# Mutational analysis of a nanobody designed against a DUF4038 domain-containing protein

The target is a DUF4038 domain-containing protein, and the sequence used here may cover only one of its domains. The binding site is mostly helical and mixes hydrophobic side chains with charged ones.

Target sequence: MGLDMYAYAAANEKQYEEYWNNGEYDPDTKDYVNTAVRKPKELAYWRKHPNLHGWFRQEWESQGNTGDFNGDQLEITWDMLDRLEQVVVNGELPGTSGFFFGDGADDYYRKQDLEFVKQARAELFLGLRVFYNSSW

The binder is a nanobody (VHH) of 119 residues, numbered sequentially and not by an antibody scheme.

Starting sequence: QVQLVESGGGLVQAGGTLKLSCAASGSIDLIDGMAWYRQAPGKQRELVASIIDDGRIVYADSVKGRFTISKDNAENTLYLRMNSLKPEDTAVYYCKALIERRSSLYLYWGQGTQVTVSS

The predicted pose of the binder on its target:
């Protein structure tokens, strides 16, 4: 049961996949190296933050998407960050009323979520694009 | 209340140099980033250069090597030194800032300053 959640900044929507899928195997080091595509800048990582994942899923679905939202990239816009910030500050992430995870998320995850919002805004302001993805 | 005021625009011959300034004033806790945009007649407003608080800078490809962005944190003033100016650089130049006020982040724009590069 491993929900891995990550956000990154990149120049375009294809950079993440191009970096990881188009690397060349180096038989001398037995490792993959990609010299043609820059690695996206990592902004945040969450392990098992299902309330935030649920919020991102709702945004993804609101754009007409369907599916499991597993390995599916979501672009994060300024407008989304404004709404996310309010939801996080007000304790309104989906499922935040649940005792099982809601209590544990309110203090620690709230600070981490707001730090993500701050860093994402800086990247958008600088002229980069921000994306969310997950695997579970 | 936050205000951004640009200055330093004007008429210059191709190959010339100008230095733009953007002074930020008002109720400012922290300036997280500042940027220069420009808009030529009939075109969309485009990013020229940006700088954020961690020191990273981005330039549009069309100005790399010719323009230099810098910031004076003590004076809350953004600069754009523009060298080797071309007629294509003719535009109204706008300052944009990402500013923290009472734990919230806001975007502000200046009124713009005209830069005209004659051939």
């Amino acid at each position: 049961m491993g929900l891995d959640m990550y956000a990154y900044a990149a120049a375009n929507e294809k950079q993440y996949e191009e970096y990881w899928n188009n690397g060349e195997y180096d038989p001398d080091t037995k490792d993959y190296v990609n010299t043609a595509v820059r690695k996206p800048k990592e902004l945040a990582y969450w392990r098992k933050h299902p309330n935030l994942h649920g919020w991102f899923r709702q945004e993804w679905e609101s754009q007409g998407n369907t599916g499991d939202f597993n390995g599916d990239q979501l672009e994060i816009t300024w407008d989304m960050l404004d709404r996310l910030e309010q939801v996080v500050v007000n304790g309104e992430l989906p499922g935040t009323s649940g005792f099982f995870f809601g209590d544990g998320a309110d203090d620690y995850y709230r600070k981490q979520d707001l730090e993500f919002v701050k860093q994402a805004r800086a990247e958008l302001f600088l002229g980069l694009r921000v994306f969310y993805n997950s695997s579970w | 209340q936050v205000q951004l005021v640009e200055s330093g625009g004007g008429l210059v011959q191709a190959g010339g140099t100008l230095k733009l300034s953007c002074a930020a004033s008002g109720s400012i806790d922290l300036i997280d980033g500042m940027a220069w945009y420009r808009q030529a007649p009939g075109k969309q407003r485009e990013l020229v250069a940006s700088i954020i608080d961690d020191g990273r800078i981005v330039y549009a490809d069309s100005v790399k090597g010719r323009f230099t962005i810098s910031k004076d944190n003590a004076e809350n003033t953004l600069y754009l030194r523009m060298n080797s100016l071309k007629p294509e650089d003719t535009a109204v130049y706008y300052c944009k800032a990402l500013i923290e006020r009472r734990s919230s982040l806001y975007l502000y724009w200046g009124q713009g300053t005209q830069v005209t590069v004659s051939s």

No design described here has been made or assayed; all structures and outcomes are computational predictions.

In the starting model, binder residues Ala35, Lys96, Leu98 and Leu107 gather around target Phe125, and both leucines also meet target Trp78. From CDR2, Ser50, Ile52, Arg56 and Val58 surround target Leu126, while Leu105 of CDR3 rests against target Arg121. Each trial mutates the best design so far, called the template, and is compared with it.

## Trial 1: Ala97Trp

With Ala97Trp in CDR3, the design ranks far worse than the template. The alanine only grazes target Phe125, and the variant has no reliable bound structure. The large indole may not fit between binder Lys96 and Leu98 without disturbing their packing.

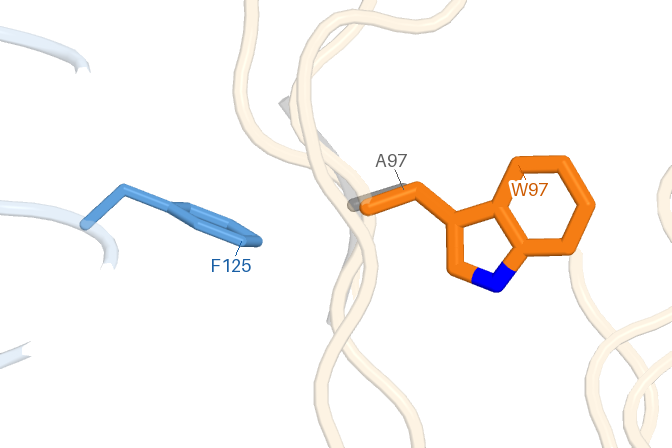
Ala97Trp near target Phe125, with the old side chain in gray, the new one in orange and the target residue in blue. In every panel, a dashed line is a polar contact in that particular model; the text counts only contacts that most of the models share.

## Trial 2: Leu107Asn

Leu107Asn, also in CDR3, lowers predicted affinity. Leucine lies against target Trp78 and Phe125, whereas the asparagine variant cannot be placed with confidence. A polar amide is probably a poor replacement for hydrocarbon beside these aromatic rings.

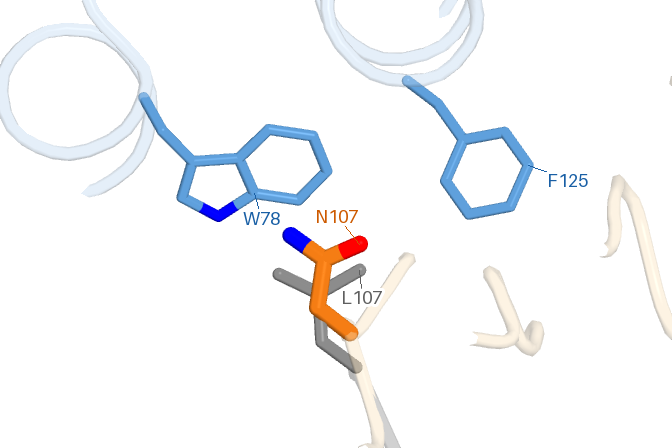
Leu107Asn with target Trp78 and Phe125.

## Trial 3: Asp32Leu

The CDR1 mutation Asp32Leu outperforms the template in silico and is carried forward. Aspartate makes only marginal contact with target Lys118, despite their opposite charges, while leucine packs against it. Lysine has a long hydrocarbon stem beneath its charge, which may offer leucine a useful nonpolar surface.

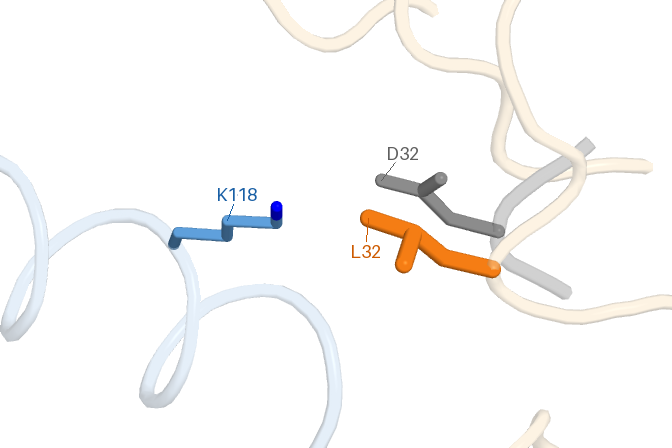
Asp32Leu with target Lys118.

## Trial 4: Val58Tyr

Val58Tyr in CDR2 leaves the ranking about the same, so valine stays. Both residues sit against target Leu126, and the larger aromatic side chain finds no additional partner.

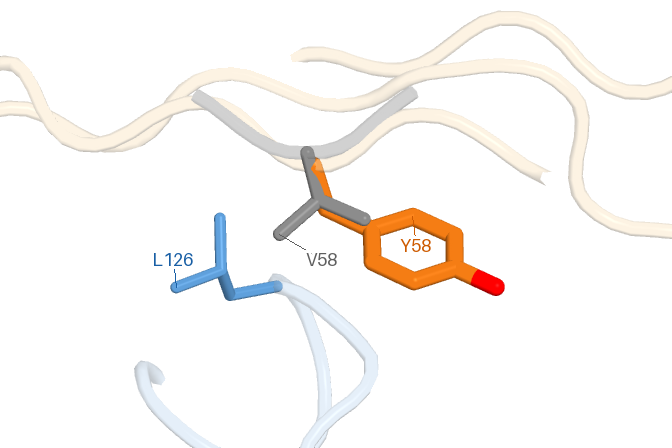
Val58Tyr with target Leu126.

## Trial 5: Ile52Leu

Predicted affinity is essentially unchanged by Ile52Leu in CDR2, and the mutation is not kept. Leucine preserves the contact with target Leu126 and adds target Ala122, while binder Asp54 no longer lies near the like charge of target Glu123. Both changes look favorable, yet they bring no evident benefit.

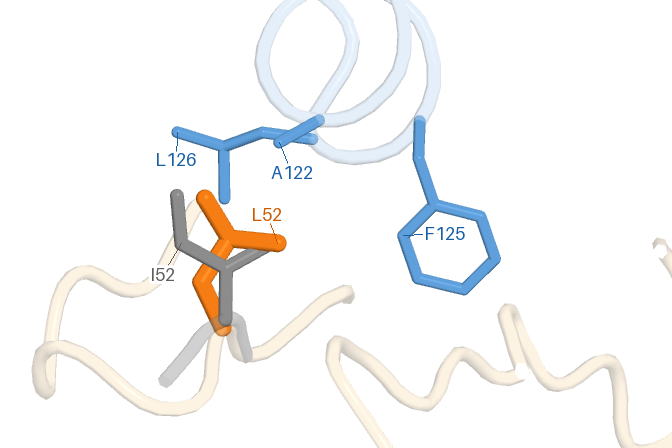
Ile52Leu with target Ala122, Phe125 and Leu126.

## Trial 6: Arg102Pro

The CDR3 variant Arg102Pro ranks about level with the template, which is retained. Neither residue makes a persistent contact with the target. Elsewhere, binder Leu98 gains packing against target Ala122 and binder Ser104 gains a hydrogen bond to target Glu85. Proline may adjust the loop, but without a net advantage.

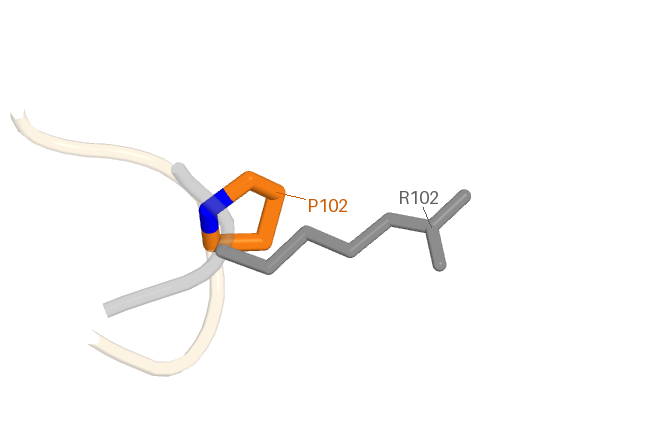
Arg102Pro, with no target residue close enough to be drawn.

## Trial 7: Ser50Tyr

Ser50Tyr in CDR2 is expected to hurt severely. Serine fits against target Leu126 and forms a hydrogen bond to its backbone; with tyrosine, no dependable binding arrangement emerges. Although both residues carry a hydroxyl, tyrosine holds it much farther out, so it probably forfeits the bond and crowds the target.

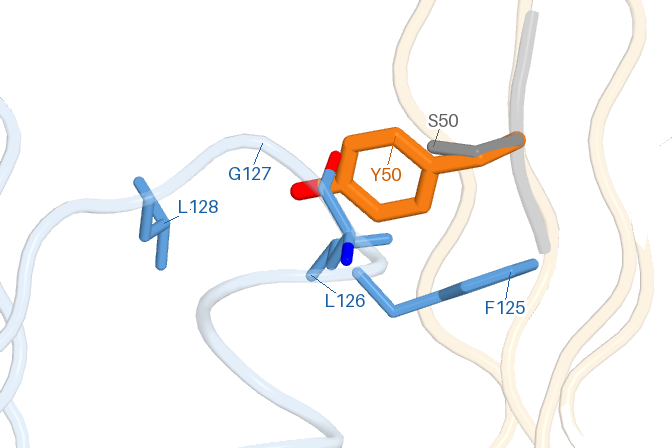
Ser50Tyr laid onto the earlier design's pose, with target Phe125, Leu126, Gly127 and Leu128.

## Trial 8: Arg56Asn

With Arg56Asn in CDR2, the modelled interaction gets weaker. Arginine forms a salt bridge with target Glu123 and packs against target Lys41 and Leu126, which the shorter, neutral asparagine merely brushes. These losses apparently outweigh both the removal of a positive charge near Lys41 and a new contact between binder Val58 and target Leu128.

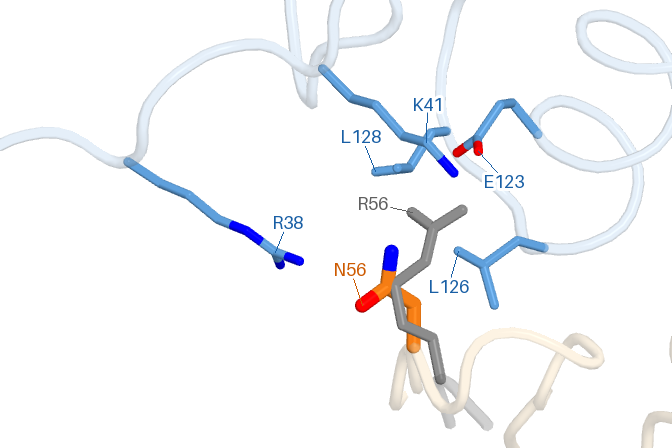
Arg56Asn with target Arg38, Lys41, Glu123, Leu126 and Leu128.

## Trial 9: Ile52Met

Ile52Met performs much like the template in silico and is set aside. The flexible methionine reaches target Ala122 and Phe125 as well as Leu126. Meanwhile, binder Asp54 loses both a salt bridge with target Lys41 and its unfavorable proximity to target Glu123. Gains and losses may cancel.

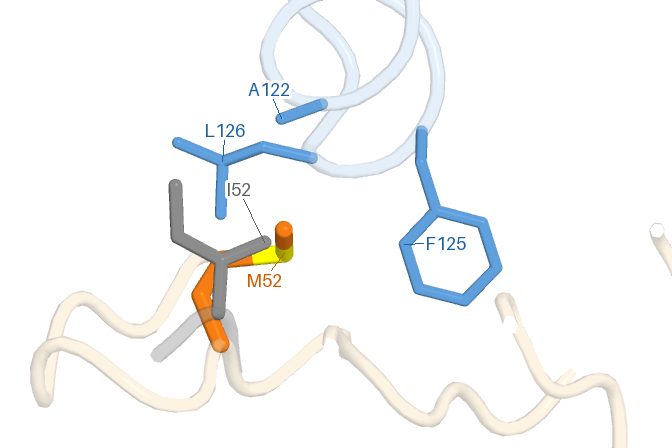
Ile52Met with target Ala122, Phe125 and Leu126.

## Trial 10: Ser104Arg

Ser104Arg in CDR3 is expected neither to help nor to hurt, and serine remains. In the template, serine only skims target Glu85. Arginine could in principle pair with that carboxylate, but it makes just glancing contact with target Glu85 and Gln86.

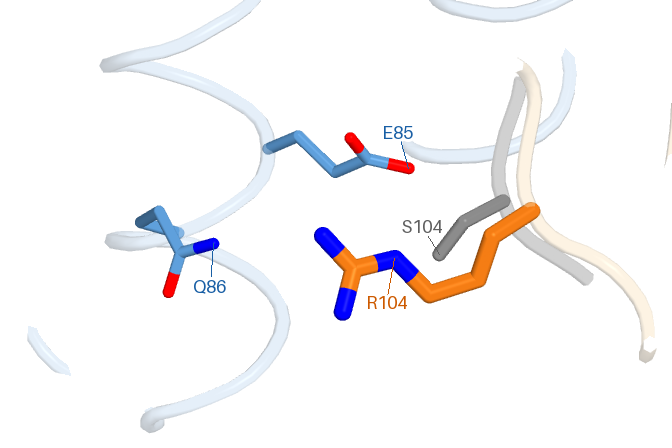
Ser104Arg with target Glu85 and Gln86.

## Trial 11: Val58Leu

Predicted affinity is higher with Val58Leu, which enters the template. Leucine keeps valine's contact with target Leu126 and extends to Gly127 and Leu128 in the adjoining target loop, although binder Asp54 loses its salt bridge with target Lys41. Since tyrosine brings no gain here, the benefit probably reflects leucine's shape as well as its reach.

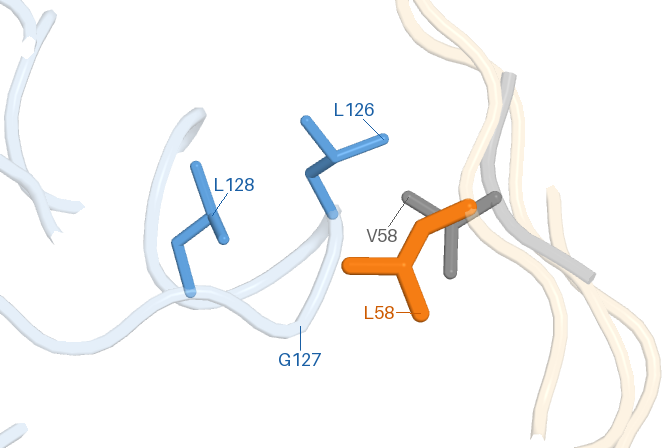
Val58Leu with target Leu126, Gly127 and Leu128.

## Trial 12: Ile52Trp

Ile52Trp underperforms in silico by a wide margin. Isoleucine rests on target Leu126, but the tryptophan variant yields no trustworthy complex. Given that leucine and methionine are tolerated, the rigid double ring likely exceeds the space available.

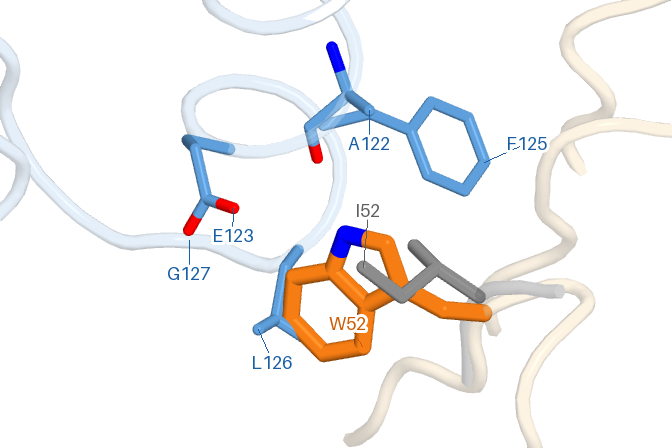
Ile52Trp laid onto the earlier design's pose, with target Ala122, Glu123, Phe125, Leu126 and Gly127.

## Trial 13: Ile57Phe

The modelled interaction holds steady with Ile57Phe in CDR2, and the template stands. Either side chain has only slight contact with target Leu126, suggesting that this position contributes less than its immediate neighbors.

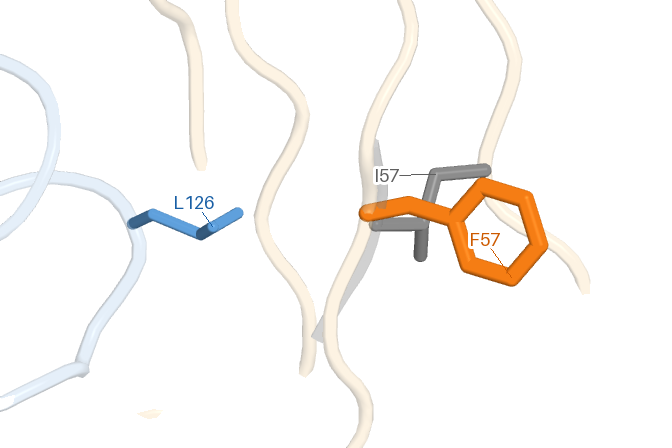
Ile57Phe with target Leu126.

## Trial 14: Asp54Gly

Asp54Gly in CDR2 ranks about the same and is not adopted. In this template the aspartate scarcely reaches target Lys41, and glycine has no lasting target contact. Binder Ile52 gains target Ala122, and binder Arg56 no longer holds its charge close to Lys41, but binder Leu105 loses target Lys118. The aspartate itself appears dispensable.

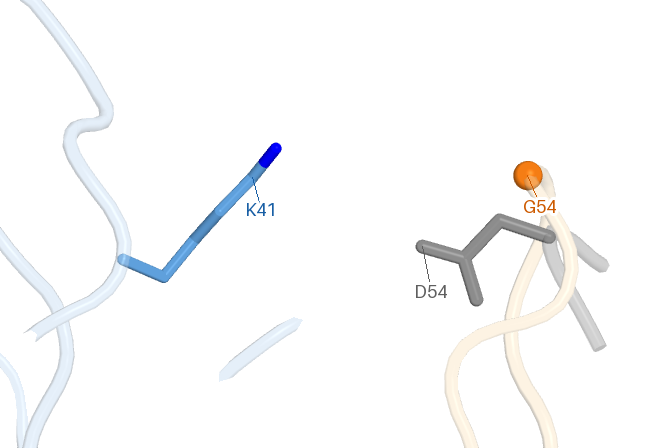
Asp54Gly with target Lys41.

## Trial 15: Arg56Lys

With Arg56Lys, predicted affinity is far lower. Arginine pairs with target Glu123 and lies against target Lys41 and Leu126, whereas the lysine variant has no well-defined placement. Positive charge alone seems insufficient, and the reach and hydrogen-bonding geometry of the guanidinium group may matter. The contacts do not explain why lysine costs more than asparagine does in an earlier template.

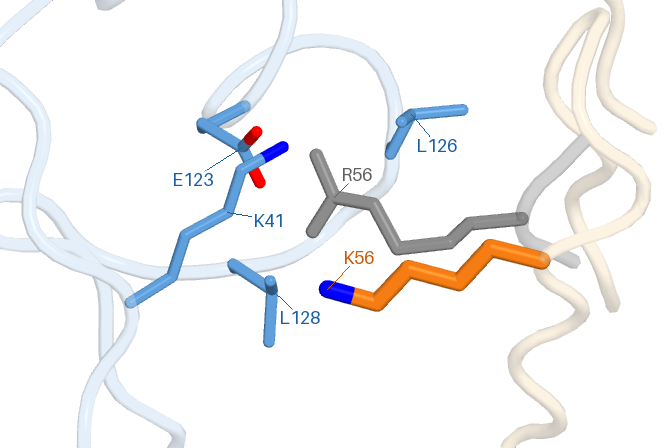
Arg56Lys with target Lys41, Glu123, Leu126 and Leu128.

## Trial 16: Leu105Gln

Leu105Gln in CDR3 makes the modelled interaction stronger, and the variant becomes the template. Glutamine retains leucine's packing against target Lys118 and Arg121 and adds a hydrogen bond to Arg121. Nearby, binder Leu98 gains contact with target Ala122, binder Glu100 meets target Lys118, and binder Ser104 bonds to target Glu85. An amide on a flexible stem plausibly suits this charged stretch of helix because it can both pack and hydrogen-bond.

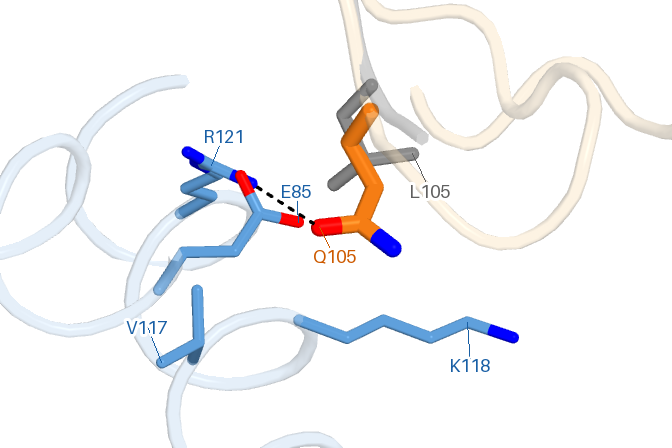
Leu105Gln with target Glu85, Val117, Lys118 and Arg121.

## Trial 17: Arg102Leu

Arg102Leu makes no appreciable difference to the ranking, so arginine is kept. Like arginine and proline, leucine does not engage the target consistently from this CDR3 position.

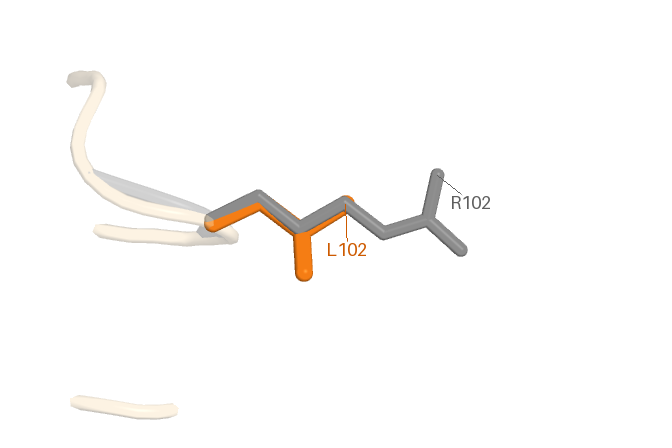
Arg102Leu, with no target residue near enough to be shown.

## The design carrying Asp32Leu, Val58Leu and Leu105Gln

The best design overall is that of trial 16, which combines Asp32Leu, Val58Leu and Leu105Gln. It ranks far better than the starting nanobody, and its interface is predicted with confidence.

Final sequence: QVQLVESGGGLVQAGGTLKLSCAASGSIDLILGMAWYRQAPGKQRELVASIIDDGRILYADSVKGRFTISKDNAENTLYLRMNSLKPEDTAVYYCKALIERRSSQYLYWGQGTQVTVSS

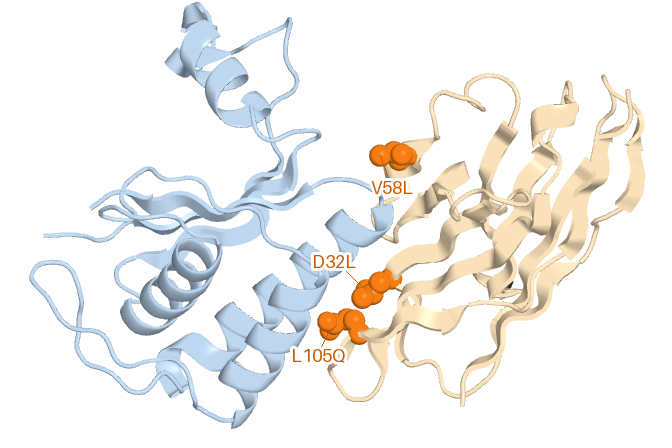
The final complex, with the target in pale blue, the binder in pale orange and the side chains of Leu32, Leu58 and Gln105 as orange spheres.

## What the target wants from a binder

The predictions favor a hydrophobic center built on target Trp78, Phe125 and Leu126. Binder Leu98 and Leu107 cover the aromatic rings, with Ala35 and Lys96 also against Phe125, although only position 107 is probed by mutation. Around target Leu126, the models prefer a small serine at binder position 50 for the backbone hydrogen bond, a medium-sized nonpolar residue at 52, and leucine at 58 to reach the adjoining loop. Arginine at 56, paired with target Glu123, outranks both replacements tried.

Along the charged part of the site, the favored side chains pack against the long stems of target Lys118 and Arg121. Leucine serves at binder position 32, while glutamine at 105 also supplies a hydrogen bond. In the final model, binder Glu100 adds a salt bridge to Lys118.

The mutations tried at binder positions 54, 57, 102 and 104 make little predicted difference, and extra contacts alone do not guarantee a better ranking. The predictions argue against tryptophan at 52 or 97, tyrosine at 50, a polar asparagine at 107, and giving up Arg56, even for a lysine of the same charge.